Notes on a minibinder for a DUF721 domain-containing protein

The target is a DUF721 domain-containing protein from the Bacteroidota/Chlorobiota group.

Target sequence: MLSGFKSIKEVFENEPKLRGIRSVVKESLAVYDFFIIFPEFKKAVIPQKVEKKRLFLKIENPVWRNELKFKETEIVKKINSHFKTEIIKWIKFIS

Starting binder sequence: QERRVRIEVTVTEEDGREIYTLRLRLRGRFFDRSEEARLDSKAELERVLRAIAELFPPIYVELDGRTYVFERTRDGIRKREVQ

A model of the two together, with the target as the first chain:
Amino acid sequence: MLSGFKSIKEVFENEPKLRGIRSVVKESLAVYDFFIIFPEFKKAVIPQKVEKKRLFLKIENPVWRNELKFKETEIVKKINSHFKTEIIKWIKFIS
Amino acid sequence: QERRVRIEVTVTEEDGREIYTLRLRLRGRFFDRSEEARLDSKAELERVLRAIAELFPPIYVELDGRTYVFERTRDGIRKREVQ
Repeated sequence: MLSGFKSIKEVFENEPKLRGIRSVVKESLAVYDFFIIFPEFKKAVIPQKVEKKRLFLKIENPVWRNELKFKETEIVKKINSHFKTEIIKWIKFIS
Repeated sequence: QERRVRIEVTVTEEDGREIYTLRLRLRGRFFDRSEEARLDSKAELERVLRAIAELFPPIYVELDGRTYVFERTRDGIRKREVQ
């Protein structure tokens, strides 16, 4: 039943001419939706950008920064699950 | 942080065919990204716009001097001309 129809999402994901568009959309979404995914981080973390599947998170409090470094895998998983595709692979924690 | 996706589409003719050039620019507090793609038909353009809107609703699309919004509804993505 799945073989005869491609979803709009599948066409978008697989078209080579759309590679730049896909990258811009997905990387921007990780920043725009960050506080939807992690409302608890609103006062502690500033998502900045995604480059080469790295999400840059600015965290001024060093205790918070160290704590979240230990949770990097969990954070990456939750973001990618929210978008149902791999948006990011790593997090760069900066002050 | 205002989230507003705007897309400009221009139509040109090449070798008797209409080419739809989609230009996307997304800006945030710490980033400013732009890209474009050339699409070979209005049907392909519509599919791409709906795919972007599925991931990033709503989007505003300028085509031929008119602005359309593609927005999430309970039944999927709806296209509507904006006044």

Every structure described here is a computed model, and every effect on binding is likewise a computed judgement, resting on how a structure prediction model rates the interface; nothing has been measured.

The first step puts asparagine in place of Arg33, in the binder's third strand, with the starting binder as the parent sequence. The replacement comes out level with the parent in the prediction, so the parent stays as it is. In the parent, Arg33 lies against the target's Val24 and forms a salt bridge with the target's Glu27. Asn33 still rests on Val24 but swaps the salt bridge for a hydrogen bond to the target's Ser28. One polar interaction probably makes up for the other.

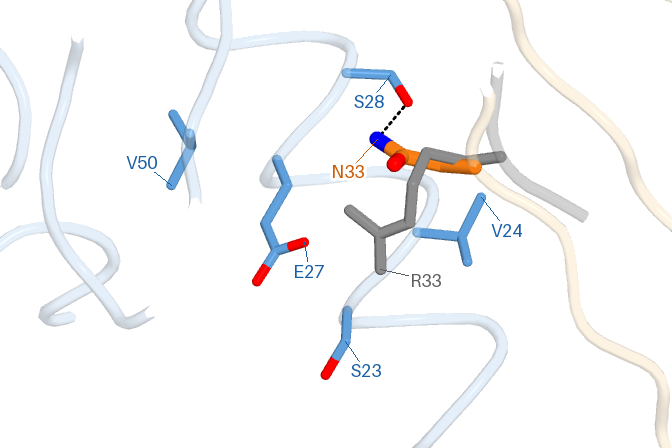
Asparagine in place of the binder's Arg33, near the target's Val24, Glu27 and Ser28, with the old side chain in gray, the new one in orange and the target's residues in blue. Each close-up shows one of several predicted models, with close polar atoms joined by dashes; only those that persist from model to model count as bonds in the text.

The second step makes four replacements in the binder at once: lysine in place of Arg3, phenylalanine in place of Glu35, aspartate in place of Glu44 and proline in place of Val48. Together they come out far behind in the prediction, and the parent sequence is kept. In the parent, Arg3 packs on the target's Tyr32 and pairs with its Asp33, Glu35 lies over Gly20, Ile21 and Val24, Glu44 forms a salt bridge with Lys17, and Val48 rests on Leu18. With the changes in place, the model no longer settles on a reliable placement for the binder, so there are no new contacts to compare. Proline commonly disturbs a helix, and position 48 is in one, which makes it a reasonable suspect, but this step cannot separate the four.

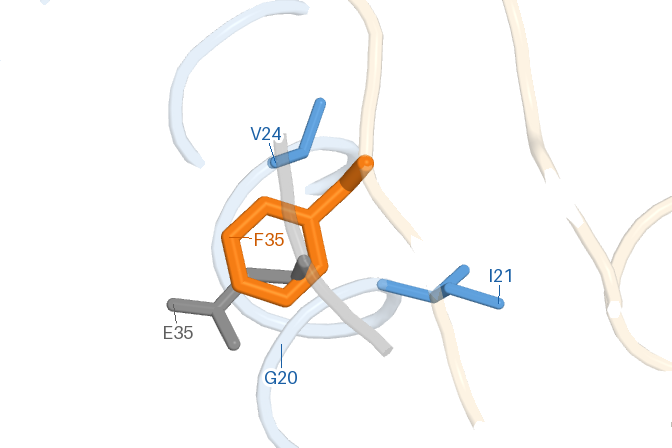
Phenylalanine in place of the binder's Glu35, with the target's Gly20, Ile21 and Val24.

The third step puts aspartate in place of Gln1, in the loop at the start of the binder. It comes out ahead in the prediction and becomes the new parent sequence. The contacts do not make the reason obvious. Gln1 packs on the target's Tyr32, whereas Asp1 has no lasting contact with the target at all. Elsewhere, the binder's Arg33 gains a hydrogen bond to the backbone of the target's Val50, which may contribute, though the link to position 1 is uncertain.

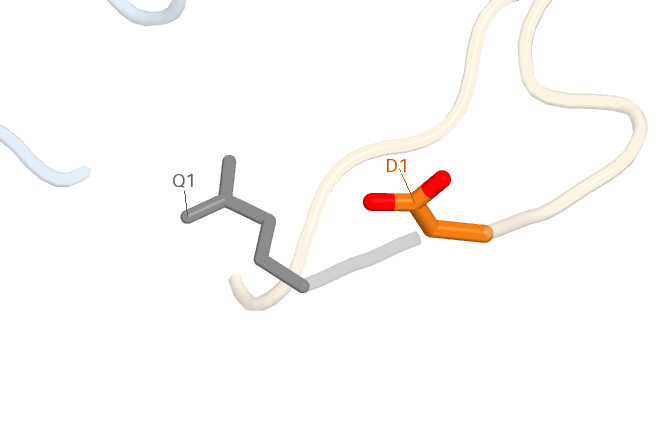
Aspartate in place of the binder's Gln1, with the earlier binder laid onto the new pose and no target residue close enough to be drawn.

The fourth step returns to position 33, now with lysine in place of Arg33. It is on a par with the parent in the prediction, and the parent sequence stands. Arg33 packs on the target's Val24, pairs with Glu27 and bonds to the backbone of Val50. Lys33 does all of this and also packs against Glu27. Both side chains are long and positively charged, which is likely why the exchange matters so little.

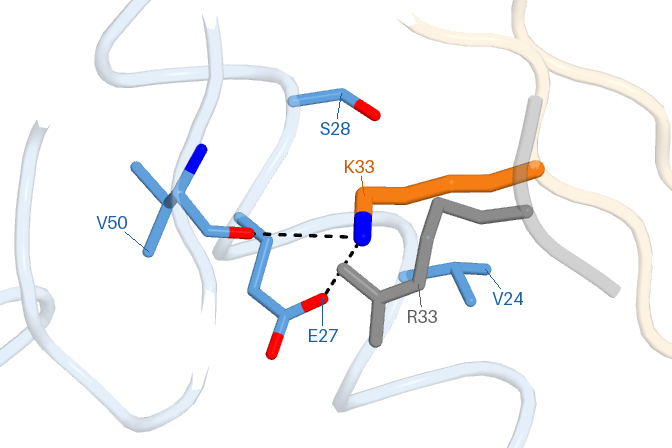
Lysine in place of the binder's Arg33, with the target's Val24, Glu27, Ser28 and Val50.

The fifth step combines lysine in place of Arg4, phenylalanine in place of Arg38, glutamate in place of Asp40 and leucine in place of Ala51. The set falls far behind in the prediction and is not carried forward. In the parent, Arg4 packs on the target's Tyr32, Arg38 only grazes Lys17, Asp40 forms a salt bridge with Lys17, and Ala51, on the binder's helix, sits against Ile8 and Phe12. The changed binder again has no dependable modelled position on the target. Leucine is bulkier than alanine and might crowd the helix contact, but nothing here isolates it from the other three.

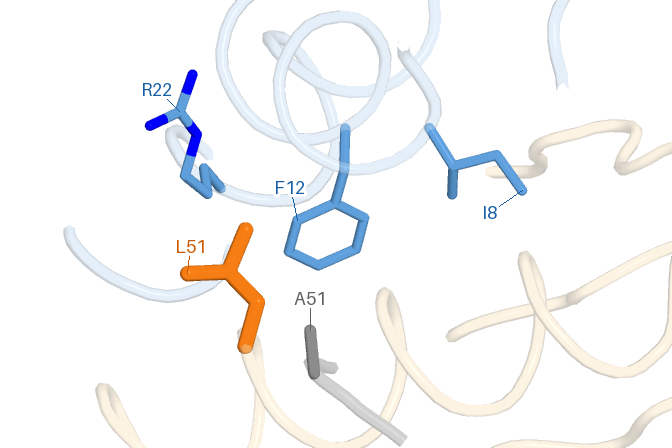
Leucine in place of the binder's Ala51, with the target's Ile8, Phe12 and Arg22.

The sixth step brings in asparagine in place of Leu26, threonine in place of Phe30, tyrosine in place of Arg50 and isoleucine in place of Phe56. In the prediction this group comes out far behind, so the parent sequence remains. Leu26 packs on the target's Val24, Val25 and Ser28, while Asn26 keeps only a hydrogen bond to Ser28. Phe30 rests on Gln48, and Thr30 has no steady contact. Arg50 packs on Ile8, which Tyr50 only brushes. Phe56 covers Ser28, Leu29 and Tyr32, whereas Ile56 covers Val25 and Leu29. The binder's Phe31 also loses Lys49, and its Arg33 exchanges the bond to the Val50 backbone for one to Ser23. Leu22 does gain packing on Ile21. The loss of nonpolar surface at positions 26 and 30 probably hurts, though the shares cannot be divided.

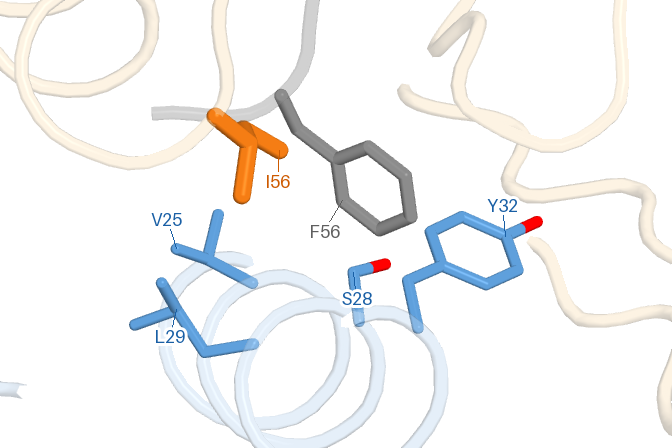
Isoleucine in place of the binder's Phe56, with the target's Val25, Ser28, Leu29 and Tyr32.

The seventh step makes methionine in place of Arg4, aspartate in place of Glu36, alanine in place of Leu55 and leucine in place of Phe56. The combination comes out behind in the prediction, and the parent sequence is retained. Arg4 packs on the target's Tyr32, but Met4 hardly reaches it. Position 36 grazes Ile21 before and after. Leu55 packs on Phe12 and Val25, while the smaller Ala55 touches only Ile8. Leu56 keeps Leu29 and Tyr32 and trades Ser28 for Val25. Around them, the binder's Arg3 gains Tyr32 and Ile52 gains Ile21, while Leu26 loses Ser28 and Phe31 loses Lys49. The reduced packing at position 55 may be part of the cost, but the four changes stay entangled.

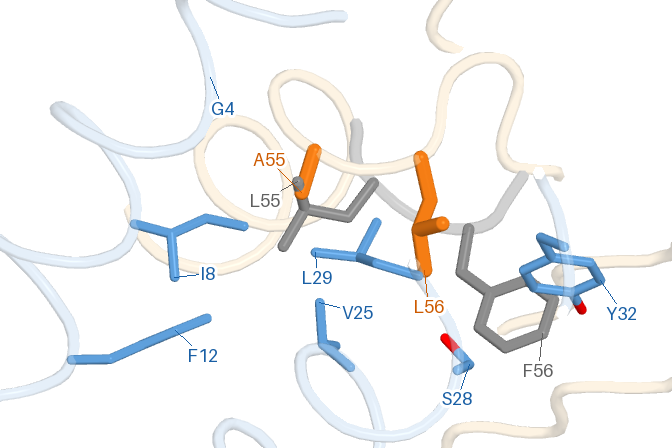
Leucine in place of the binder's Phe56 and alanine in place of its Leu55, with target residues including Phe12, Val25, Leu29 and Tyr32.

The eighth step puts methionine in place of Arg27, in the second strand. The prediction shows no real difference, and the parent sequence is unchanged. Arg27 makes a hydrogen bond to the target's Tyr32 through its own backbone, and Met27 makes the same bond. Since the side chain takes no part in it, losing the positive charge there probably costs little.

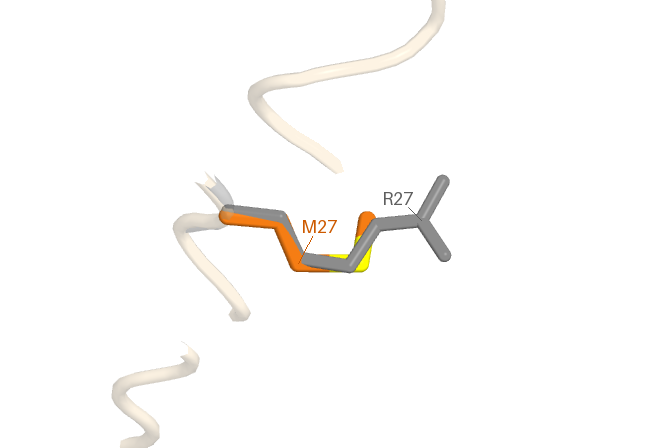
Methionine in place of the binder's Arg27, with no target residue close enough to be drawn.

The ninth step puts valine in place of Leu26, also in the second strand. It comes out far ahead in the prediction and becomes the parent sequence. Leu26 packs on the target's Val24, Val25 and Ser28; Val26 keeps Val24 and Ser28 but gives up Val25. In return, the binder's Leu24 packs on Val24 and its Ile52 on Ile21. Valine is smaller yet still nonpolar, so it may let its neighbors settle closer, but the contacts alone do not account for so large an effect.

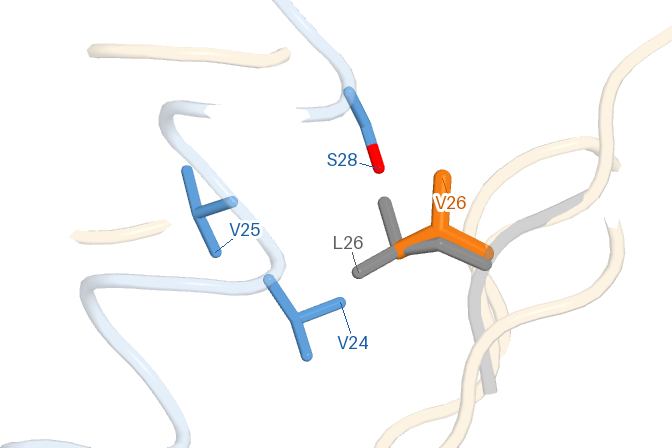
Valine in place of the binder's Leu26, with the target's Val24, Val25 and Ser28.

The tenth step puts aspartate in place of Arg47, on the binder's helix. This replacement lands far behind in the prediction, and the parent sequence is kept. Both Arg47 and Asp47 do no more than graze the target's Ile8, so the listed contacts offer no explanation. The change does reverse the charge, but how that would matter here is unclear.

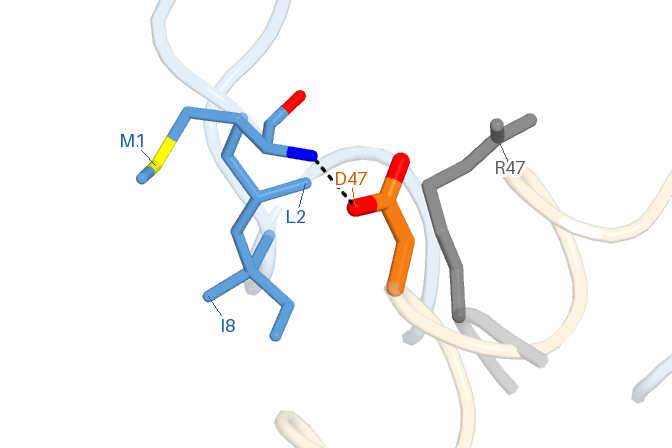
Aspartate in place of the binder's Arg47, with the target's Met1, Leu2 and Ile8.

The eleventh step combines proline in place of Glu2, valine in place of Ala51, aspartate in place of Glu54 and glutamate in place of Leu55. Together they come out ahead in the prediction, and all four are carried forward in the new parent sequence. Position 2 has no steady contact either way. Ala51 packs on the target's Phe12, and Val51 adds Lys9. Glu54 touches nothing lasting, while Asp54 just reaches Lys9. Leu55 packs on Phe12 and Val25; Glu55 gives those up, packs on Lys9 and forms a salt bridge with it, although it also sits near the like-charged Glu13. Among the binder's other residues, Arg47 now packs on Ile8 and Val48 on Phe12. Opposite charges at Glu55 and Lys9 plausibly help, but the step does not show which replacement matters most.

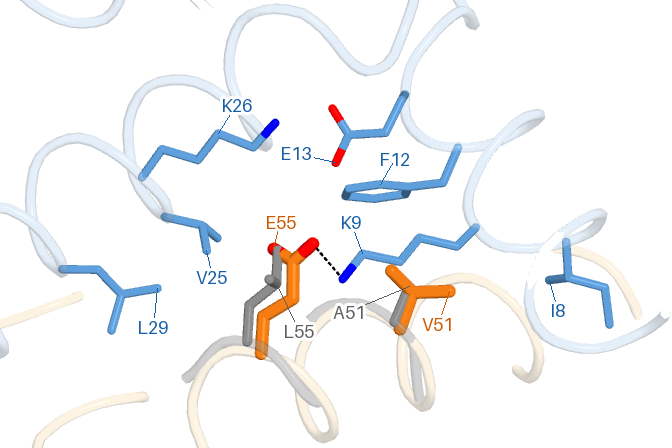
Glutamate in place of the binder's Leu55 and valine in place of its Ala51, with target residues including Lys9, Phe12, Glu13 and Val25.

The twelfth step puts alanine in place of Glu35, in the third strand. It comes out about even in the prediction, and the parent sequence stays. Glu35 packs on the target's Gly20, Ile21 and Val24, and so does Ala35. The acidic group therefore seems unnecessary for this contact.

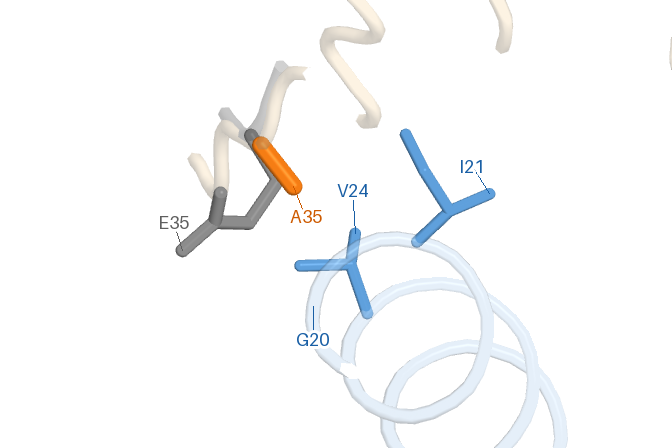
Alanine in place of the binder's Glu35, with the target's Gly20, Ile21 and Val24.

The thirteenth step puts aspartate in place of Arg4. It comes out far behind in the prediction and is not kept. Arg4 packs on the target's Tyr32, while Asp4 barely meets it. The binder's Arg3 moves onto Tyr32 instead, evidently without making good the loss. Aspartate is much shorter than arginine, so it probably offers too little surface to the tyrosine.

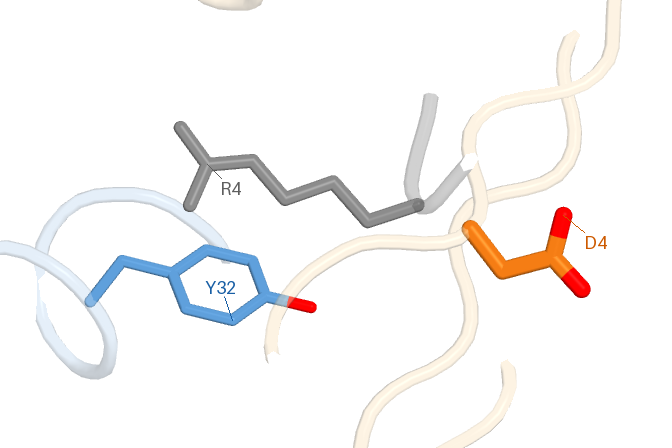
Aspartate in place of the binder's Arg4, with the target's Tyr32.

The fourteenth step again puts aspartate in place of Arg47, this time in the current parent sequence. Here it comes out level in the prediction, and the parent stands. Arg47 and Asp47 both pack on the target's Ile8, although the binder's Val51 loses Lys9. The same replacement fell far behind in the earlier parent, so its effect depends on the surrounding sequence; the contacts do not say why.

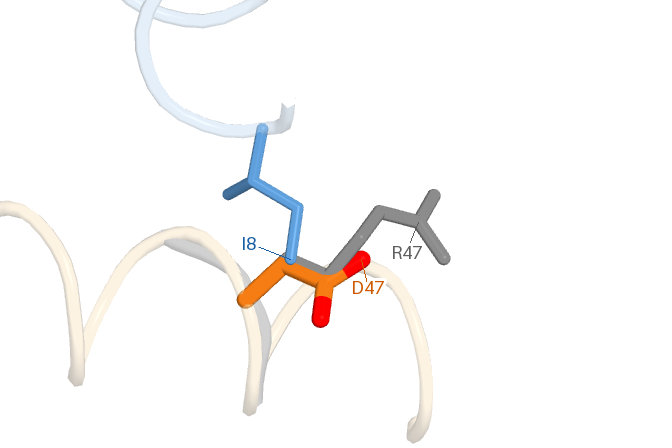
Aspartate in place of the binder's Arg47 in the later parent sequence, with the target's Ile8.

The fifteenth step puts leucine in place of Phe30, in the loop between the second and third strands. It comes out far behind in the prediction, so Phe30 stays. Phe30 packs on the target's Ile46 and Gln48; Leu30 holds only Gln48, and the neighboring Phe31 of the binder loses Lys49. Leucine is smaller and lacks the aromatic ring, which probably leaves this patch less well covered.

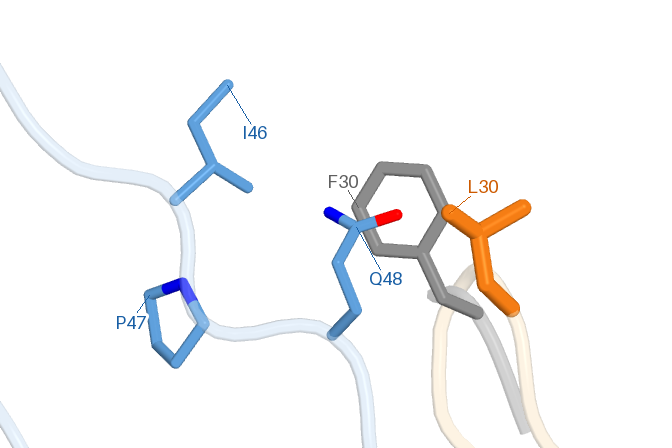
Leucine in place of the binder's Phe30, with the target's Ile46, Pro47 and Gln48.

The sixteenth step joins leucine in place of Phe30 with valine in place of Phe31, methionine in place of Ser34 and arginine in place of Glu36. The group comes out far behind in the prediction, and the parent sequence is kept. In the parent, Phe30 covers Ile46 and Gln48 of the target, Phe31 covers Ser28, Val31, Tyr32 and Lys49, Ser34 grazes Val24, and Glu36 grazes Ile21. The model finds no trustworthy placement for the changed binder. Leu30 is costly by itself, so it probably contributes; the other three remain untested alone.

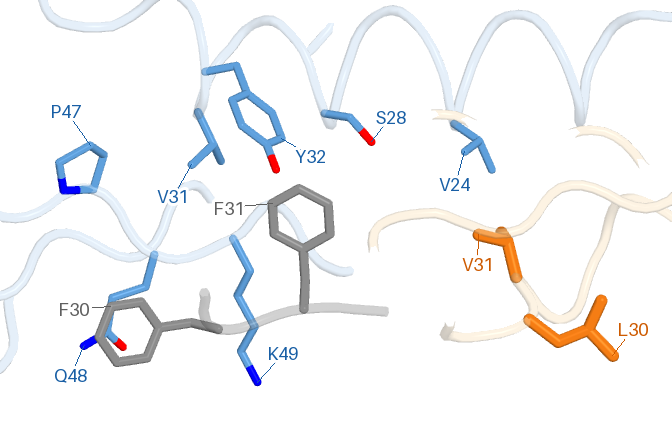
Valine in place of the binder's Phe31 and leucine in place of its Phe30, laid onto the earlier design's pose, with target residues including Tyr32, Gln48 and Lys49.

The best design overall is the parent sequence from the eleventh step. It carries Asp1, Pro2, Val26, Val51, Asp54 and Glu55, and it comes out far ahead of the starting binder in the prediction.

Final binder sequence: DPRRVRIEVTVTEEDGREIYTLRLRVRGRFFDRSEEARLDSKAELERVLRVIADEFPPIYVELDGRTYVFERTRDGIRKREVQ

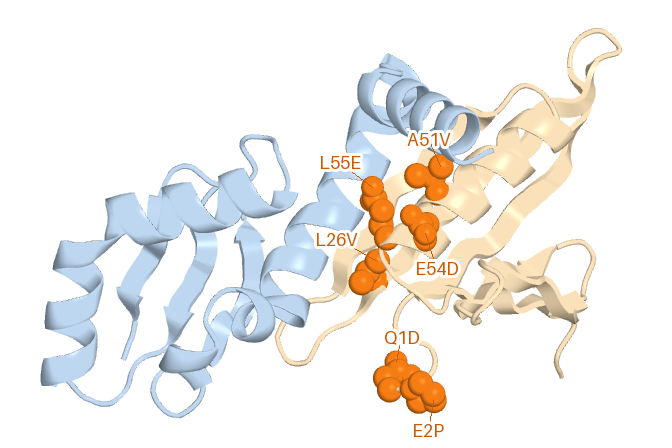
The whole final complex, with the target in pale blue, the binder in pale orange and the side chains that differ from the start as orange spheres.

What does this target want from a binder? The predictions favor a nonpolar core with charged contacts around it. At position 26, facing the target's Val24 and Ser28, a compact nonpolar side chain does best: valine is far ahead of leucine, and asparagine appears only in a group that falls far behind. Position 30 needs phenylalanine against Ile46 and Gln48, since leucine alone is costly. Phe31 and Phe56 cover the region around Ser28 and Tyr32, and changes to them appear only in groups that fall behind, so keeping both aromatics is the cautious choice.

Position 4 calls for a long side chain such as arginine against Tyr32, and aspartate should be avoided there. Position 33 accepts arginine, lysine or asparagine, all of which make polar contacts with the target. On the helix, Val51 and Glu55 suit the area around Phe12 and Lys9, though they were tested only together and with two other changes. Asp40 and Glu44 both pair with Lys17 and are worth keeping, but neither has been tested alone. Positions 27 and 35 are more forgiving, as methionine and alanine respectively make little difference. Position 47 is a reminder that a replacement judged in one parent sequence may need judging again in the next.